# Designing a minibinder against a Roadblock/LAMTOR2 domain-containing protein from Actinoalloteichus

Target sequence: MTASCAAAVSVHTATGGSFTLVLVANRSAGSVSLACRGRGFASFASREAGLLLRTVTTERPSATTTFNVIDRARQTGQLRVTVLGPRAIMQVAVGNLVLQRFIVPDRATLATATARVVDHLAEARSA

Starting binder sequence: MRRRRSAREALLALLLKIYIQLDKYYDRVLSSGNPSESDIDRILRVLDKIQDALEDNGFDFYFSADD

Folding the sequences together gives this model.
């Protein structure tokens, strides 16, 4: 009964639009999917989820990490995650084109959500 | 069909190129080692406004190459 796990994070655009980012763990695939505004836009493996967690929990005042993801059209893309003080900026790009951008005003909320999906995936093999 | 390449579509294509170049500039500012938060906020607002303008005019970023 614990095959999936979903965690939600409030995000906004730089112009002020508010949305919900959802992280969905898929235990059988060992992956996390990101969705926003009812649209899945990226998925990545548990290793990249761990990198995301380490990035958003950094003690440094700023940091940027880039991860490979598979986008909705099954193309290889990148998730760029930038930490600036209490905020995280997340951007999904394919080639030179950023397809989705949002700001997490309190990166601790993203850290909590990411930790839940990482923990869920780590327990999947024993369940 | 020549109606696919109106002056409006040409302007939107140019705006998309500006978006891509401004995003490259954003990356350079982040990589400088001492990014000003106010400068970053200004750049992000412009990028979001350009994206909003393109989407308001029918540009779907996930399928954008078809226009």
């Amino acid at each position: 009964m614990t095959a999936s796990c979903a965690a939600a994070v409030s995000v906004h655009t730089a112009t002020g639009g508010s949305f919900t980012l959802v992280l969905v763990a898929n235990r059988s695939a060992g992956s996390v999917s990101l969705a926003c505004r009812g649209r899945g836009f990226a998925s990545f493996a548990s290793r990249e989820a761990g990198l995301l967690l380490r990035t958003v929990t950094t003690e440094r005042p700023s940091a940027t990490t880039t991860f490979n993801v598979i986008d909705r059209a099954r193309q290889t893309g990148q998730l760029r995650v930038t930490v600036l003080g209490p905020r995280a900026i997340m951007q999904v790009a394919v080639g030179n084109l950023v397809l989705q951008r949002f700001i997490v005003p309190d990166r601790a909320t993203l850290a909590t959500a990411t930790a839940r999906v990482v923990d869920h995936l780590a327990e999947a093999r024993s369940a | 069909m020549r109606r696919r390449r109106s002056a409006r579509e040409a302007l939107l294509a140019l705006l998309l190129k500006i978006y891509i170049q401004l995003d490259k500039y954003y990356d350079r500012v982040l990589s400088s080692g001492n990014p000003s938060e106010s400068d970053i906020d200004r750049i992000l607002r412009v990028l979001d406004k350009i994206q909003d303008a393109l989407e308001d005019n029918g540009f779907d970023f996930y399928f954008s190459a078809d226009d």

All structures and binding effects described here were predicted by computation, and none was measured.

## Round 1: Y19F

Y19F made no appreciable difference to the calculation, and the starting design remained the reference. In the binder's first helix, Y19 lay against target L97 and V98 and hydrogen-bonded to the V98 backbone and to R101. Phenylalanine, lacking the hydroxyl, kept only the L97 contact. Other contacts shifted too: binder D48, for example, lost its salt bridge to target R101 but reached T15. The hydroxyl appeared dispensable as long as the ring remained.

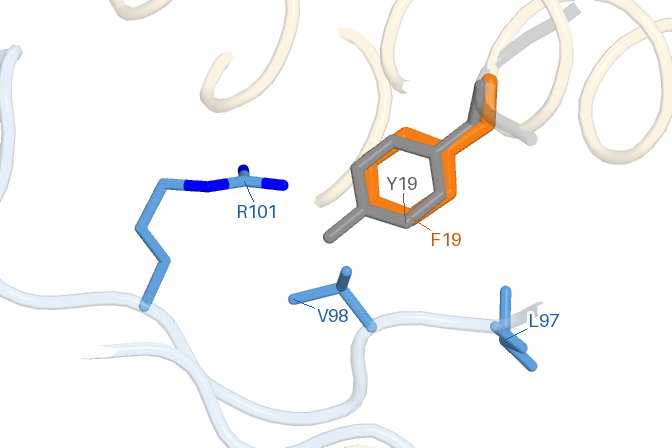
Y19F beside target L97, V98 and R101, with the old side chain in gray, the new one in orange and target residues in blue. Dashes in these pictures mark polar contacts in a single prediction; some don't hold up in repeat predictions, and the text doesn't count them.

## Round 2: D23S+S31D

The calculation favored D23S+S31D, which became the reference. Together these replacements moved a negative charge about two turns along the first helix. Binder D23 had formed a salt bridge with target R80, whereas S23 only grazed V98 and R101. Binder S31 had no stable partner, and D31 took over the pairing with R80. Binder D27 also gained a hydrogen bond to target Q91, and binder K24 met N96, although binder D48 lost its bridge to R101. The new charge placement may have let the helix sit better, but neither replacement was tested alone.

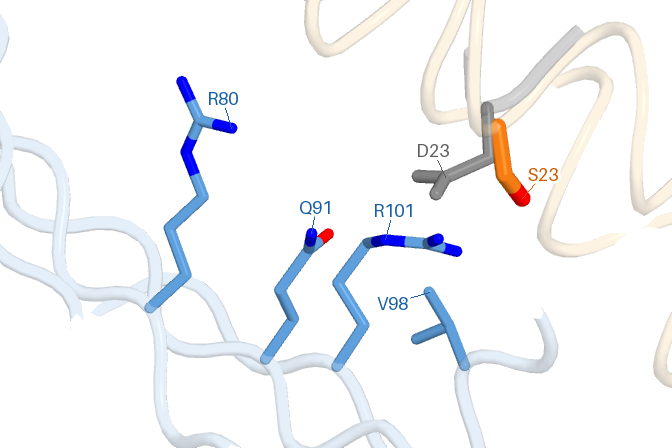
D23S with target R80, Q91, V98 and R101.

## Round 3: L30Y+E37F+L47W+K49R

L30Y+E37F+L47W+K49R was strongly disfavored and was discarded. In the reference, binder L30 rested on target T82, while in the second helix E37 paired with target R87, L47 lay against R101 and K49 brushed T15. The variant had no reliable predicted pose. Bulky aromatic rings may have crowded the interface, but no individual replacement could be blamed.

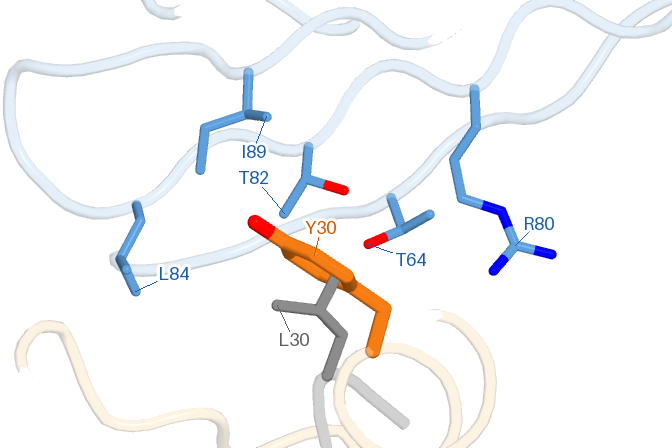
L30Y with target T64, R80, T82, L84 and I89.

## Round 4: D31N+Y62H

The calculation disfavored D31N+Y62H, so the reference stood. Neutral asparagine at binder position 31 gave up the salt bridge to target R80. In the binder's C-terminal loop, Y62 had touched target F41 and R72 and hydrogen-bonded to Q100, while the smaller histidine only leaned on Q100. Neighboring F61 also lost contact with target L97. Either the missing charge or the looser loop could have mattered.

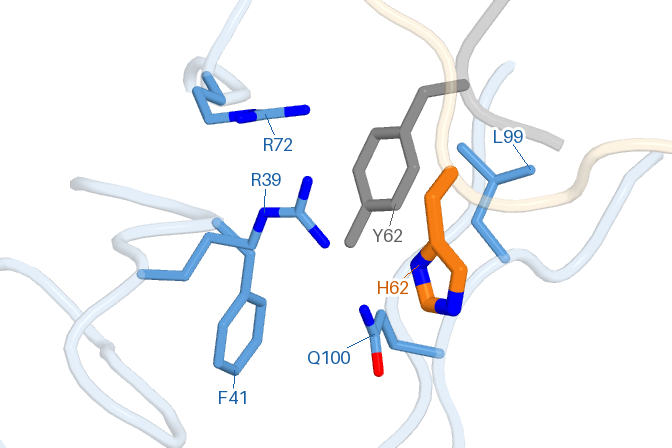
Y62H with target F41, R72, L99 and Q100.

## Round 5: Y19Q+R45M

Y19Q+R45M was heavily disfavored by the calculation and was not kept. Binder Y19 had covered target L97 and V98, and R45, in the second helix, had touched target A14. No dependable pose emerged for the variant. Putting flexible, polar glutamine on a hydrophobic patch was a plausible cause, though the pairing left that unproven.

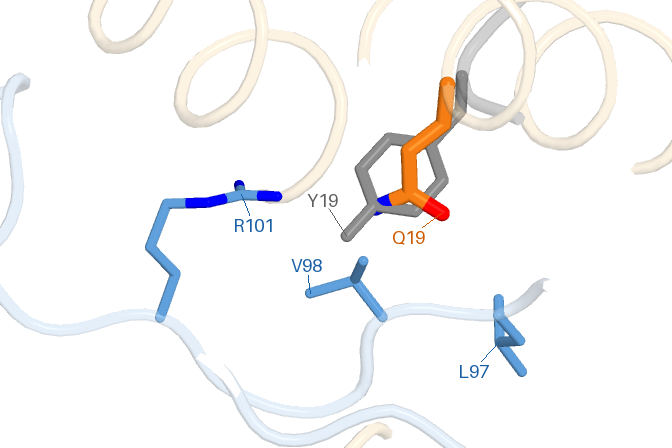
Y19Q with target L97, V98 and R101.

## Round 6: L44A

L44A was favored by the calculation and became the new reference. Leucine at this position in the binder's second helix had pressed against target I89, R101 and I103, whereas alanine merely skimmed A14. Binder Y26 now lay against target Q91 and R101, and binder D31 hydrogen-bonded to T64, while the bridge from binder E37 to R87 disappeared. Removing bulk probably let neighboring parts of the binder settle onto the target's strands. A side chain can touch the target extensively and still hinder the overall fit.

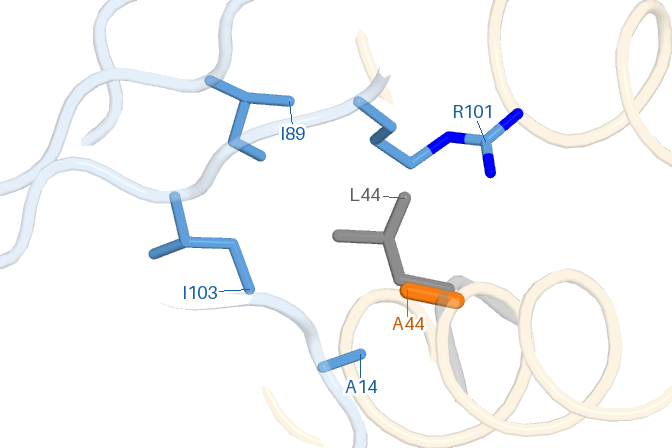
L44A with target A14, I89, R101 and I103.

## Round 7: Y19L

The calculation strongly disfavored Y19L, and the reference kept its tyrosine. Leucine retained the contact with target L97 but lost both the packing and the backbone hydrogen bond at V98. Phenylalanine had lost the same interactions in round 1 without penalty, so those losses alone did not explain the result. The comparison, though made across different references, suggested that binder position 19 needed a flat aromatic ring, and that hydrophobicity was not enough.

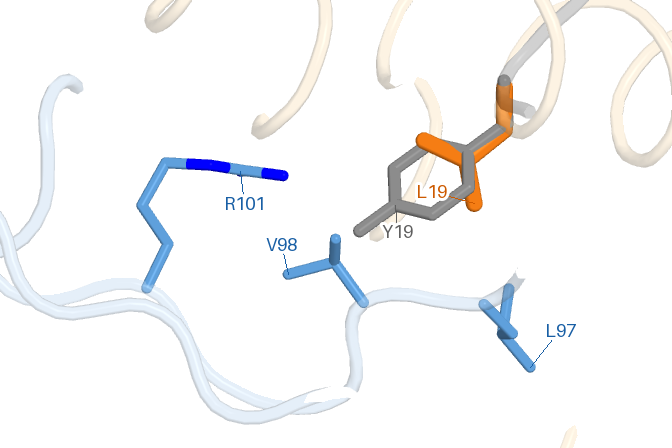
Y19L with target L97, V98 and R101.

## Round 8: F61Y+Y62T

F61Y+Y62T was disfavored and was dropped. In the binder's C-terminal loop, F61 had spanned target L97 and L99, but tyrosine reached only L97. Binder Y62 had rested on target L99 and Q100, while the short threonine found no lasting partner. Both positions thus let go of L99, suggesting that covering this leucine was useful, although the two effects could not be separated.

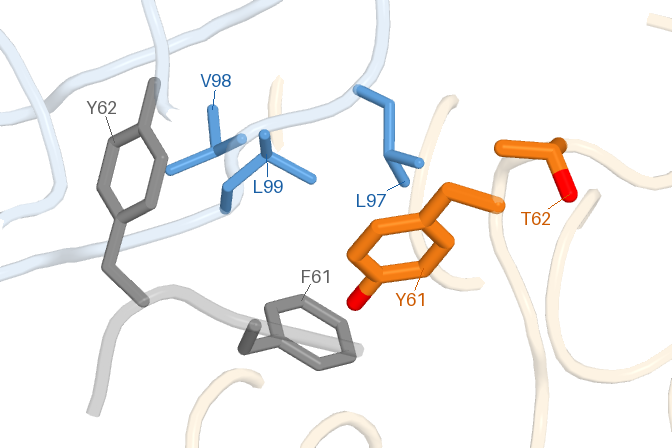
F61Y+Y62T with target L97, V98 and L99, the old binder laid onto the new pose.

## Round 9: Q51R

The calculation was indifferent to Q51R, leaving the reference as it was. In the binder's second helix, Q51 had made only glancing contact with target R101. The longer arginine hydrogen-bonded to the target's L99 backbone and to Q100, while binder D48 lost its bond to the T15 backbone. New hydrogen bonds need not improve predicted binding, since they replace bonds to water and can restrict a flexible side chain.

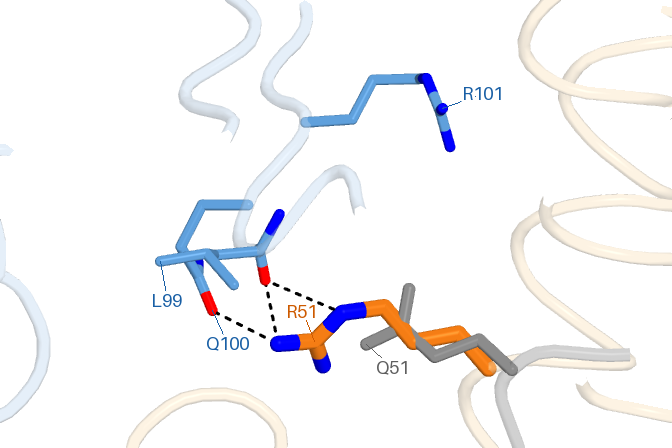
Q51R with target L99, Q100 and R101.

## Round 10: R45V

R45V was neither favored nor disfavored and was not carried forward. Binder R45 had lain against A14 and T15 in a target loop, and valine kept the A14 contact. Neither the charge nor the length of arginine seemed necessary here, which also made Y19Q the likelier source of the loss in round 5.

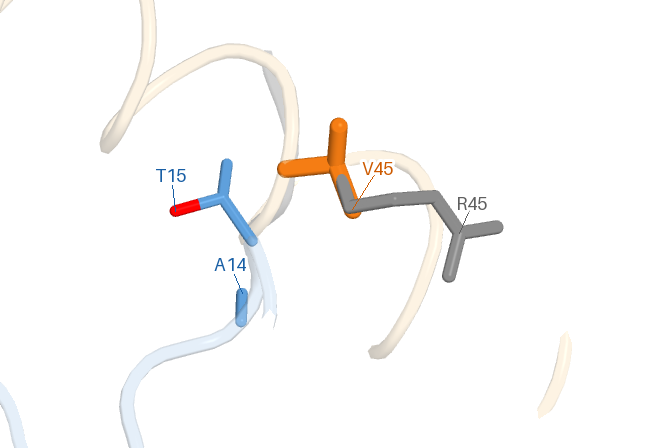
R45V with target A14 and T15.

## Round 11: K24T+P35Y+D48Y+Y62I

K24T+P35Y+D48Y+Y62I was disfavored by a wide margin, and the reference was retained. Binder K24 had grazed target N96, P35 in the loop between the helices had sat on L84, and Y62 had covered L99 and Q100. Binder D48 had hydrogen-bonded to the backbone of target A14 and T15 and paired with R101. The variant could not be placed with confidence. Tyrosine could not reproduce that compact, charged network, but D48Y was only one possible cause.

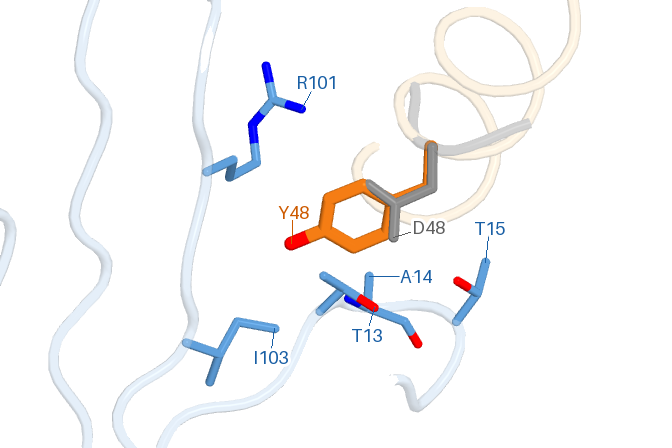
D48Y with target T13, A14, T15, R101 and I103, the variant laid onto the earlier design's pose.

## Round 12: Y19V+I40E+D48L+Y62F

The calculation strongly disfavored Y19V+I40E+D48L+Y62F, which was set aside. It yielded no trustworthy pose, so only the former contacts offered clues. The binder lost the ring that covered target L97 and V98, gained a charge where I40 had met hydrophobic target L84, and lost the carboxylate that engaged target A14, T15 and R101. These changes could have masked any effect of the conservative Y62F.

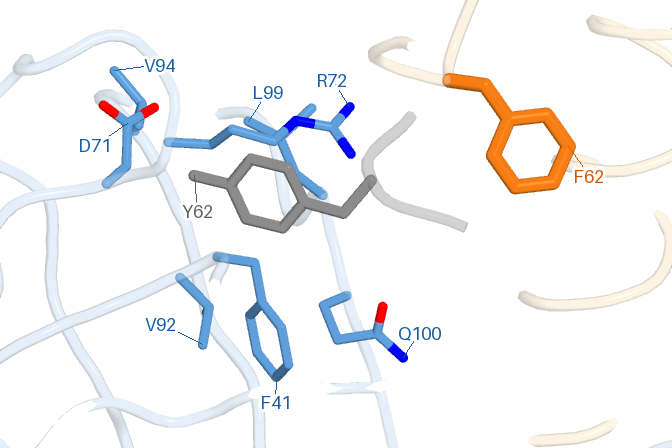
Y62F with target residues including F41, R72, L99 and Q100, the variant laid onto the earlier design's pose.

## Round 13: Y26F+L47A+Q51R+D52E

Y26F+L47A+Q51R+D52E was favored by the calculation and took over as the reference. In the binder's first helix, F26 kept tyrosine's contacts with target Q91 and R101 and added I89, a good partner for a nonpolar ring. In the second helix, A47 largely withdrew from target R101, R51 bonded to the L99 backbone, and E52 reached and hydrogen-bonded to T15, where the shorter aspartate had no steady partner.

Binder S23 also engaged target V98 and R101, and binder E37 regained R87, while binder D31 and D48 lost their bonds to T64 and T15, respectively. Q51R alone had been neutral, so the gain probably depended on the other replacements or on the combination.

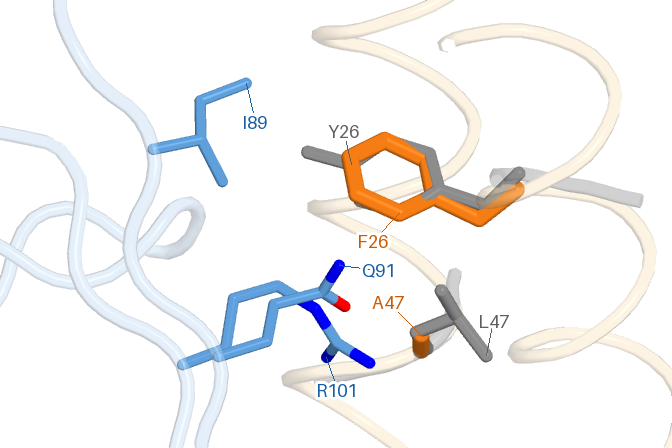
Y26F and L47A with target I89, Q91 and R101.

## Round 14: S64R

S64R left the calculation essentially unmoved and was not adopted. Neither serine nor arginine at this position in the binder's C-terminal loop contacted the target consistently, which fit the neutral result. Binder I20 lost its contact with target N96 at no evident cost.

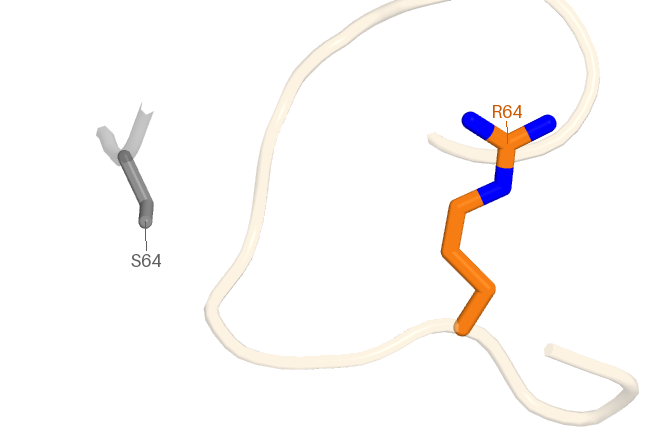
S64R with the old binder laid onto the new pose and no target residue close enough to be drawn.

## Round 15: D31Q

The calculation showed no preference between D31Q and the reference, which therefore stayed. Glutamine lost the salt bridge to target R80 and formed no stable contact in its place. The bridge was apparently expendable in this design, perhaps because binder D27 also paired with R80. This cautioned against attributing the outcomes of rounds 2 and 4 to the charge at position 31 alone.

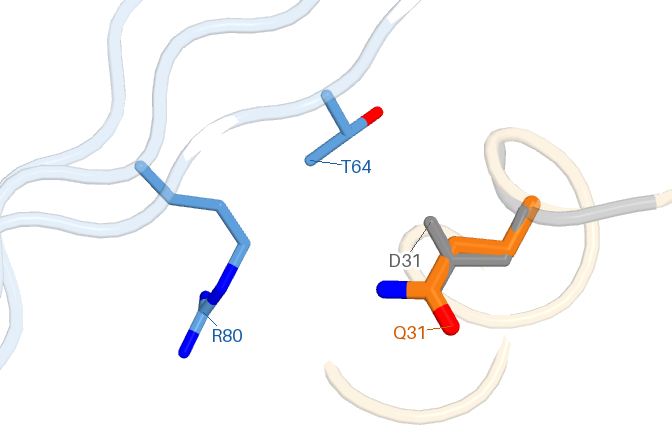
D31Q with target T64 and R80.

## Round 16: F26Y+D27N+I40E+R51M

F26Y+D27N+I40E+R51M was sharply disfavored and was rejected. In the reference, binder F26 lay on target I89, Q91 and R101, D27 engaged R80 and Q91, I40 covered L84, and R51 bonded to the L99 backbone. No convincing pose was found for the variant. Earlier references had tolerated Y26 and lacked R51, so neutralizing D27 or placing a charge against L84 seemed the likelier causes, though neither was isolated.

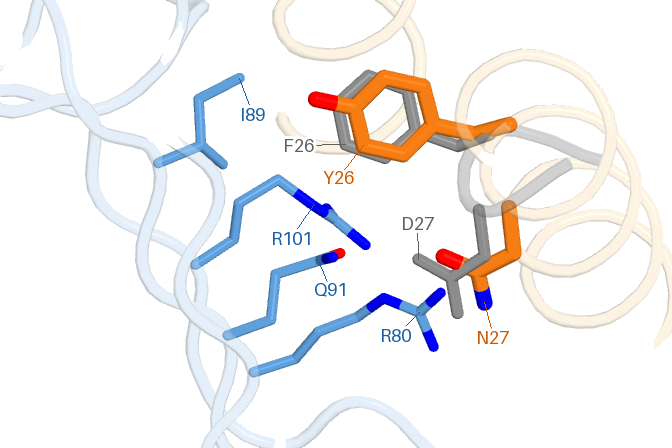
D27N and F26Y with target R80, I89, Q91 and R101, the variant laid onto the earlier design's pose.

## What the predictions favor for this target

The best design came from round 13 and carried D23S+Y26F+S31D+L44A+L47A+Q51R+D52E. The calculation favored it greatly over the start, and its interface was predicted with confidence.

Final binder sequence: MRRRRSAREALLALLLKIYIQLSKYFDRVLDSGNPSESDIDRIARVADKIREALEDNGFDFYFSADD

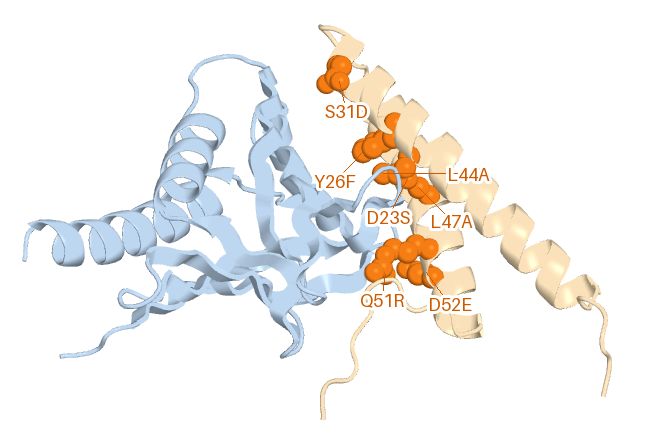
The final complex, with the target in pale blue, the binder in pale orange and side chains that differ from the start as orange spheres.

The predictions favored covering the target's L97, V98 and L99 with aromatic side chains. The clearest evidence was at binder position 19, where tyrosine or phenylalanine served and leucine did not. Replacements involving F61 and Y62 were also disfavored, though always in combination. Near target I89 and R101, the preferred arrangement was a small residue at binder position 44, with F26 and A47 supported only as part of a group.

The best design also met target R80, R87 and R101 with acidic side chains, through binder D27 and D31, E37 and D41, and D48, respectively. It placed nonpolar L30 on target T82, and P35 and I40 on L84. Binder positions 31, 45, 51 and 64 each tolerated a single replacement.

Above all, the predictions argued against losing the ring at binder position 19 or keeping a bulky leucine at 44. On the weaker evidence of combined replacements, they also discouraged putting a charge against target L84, removing the carboxylates of binder D27 or D48, and crowding large aromatic residues into positions 30, 37 and 47.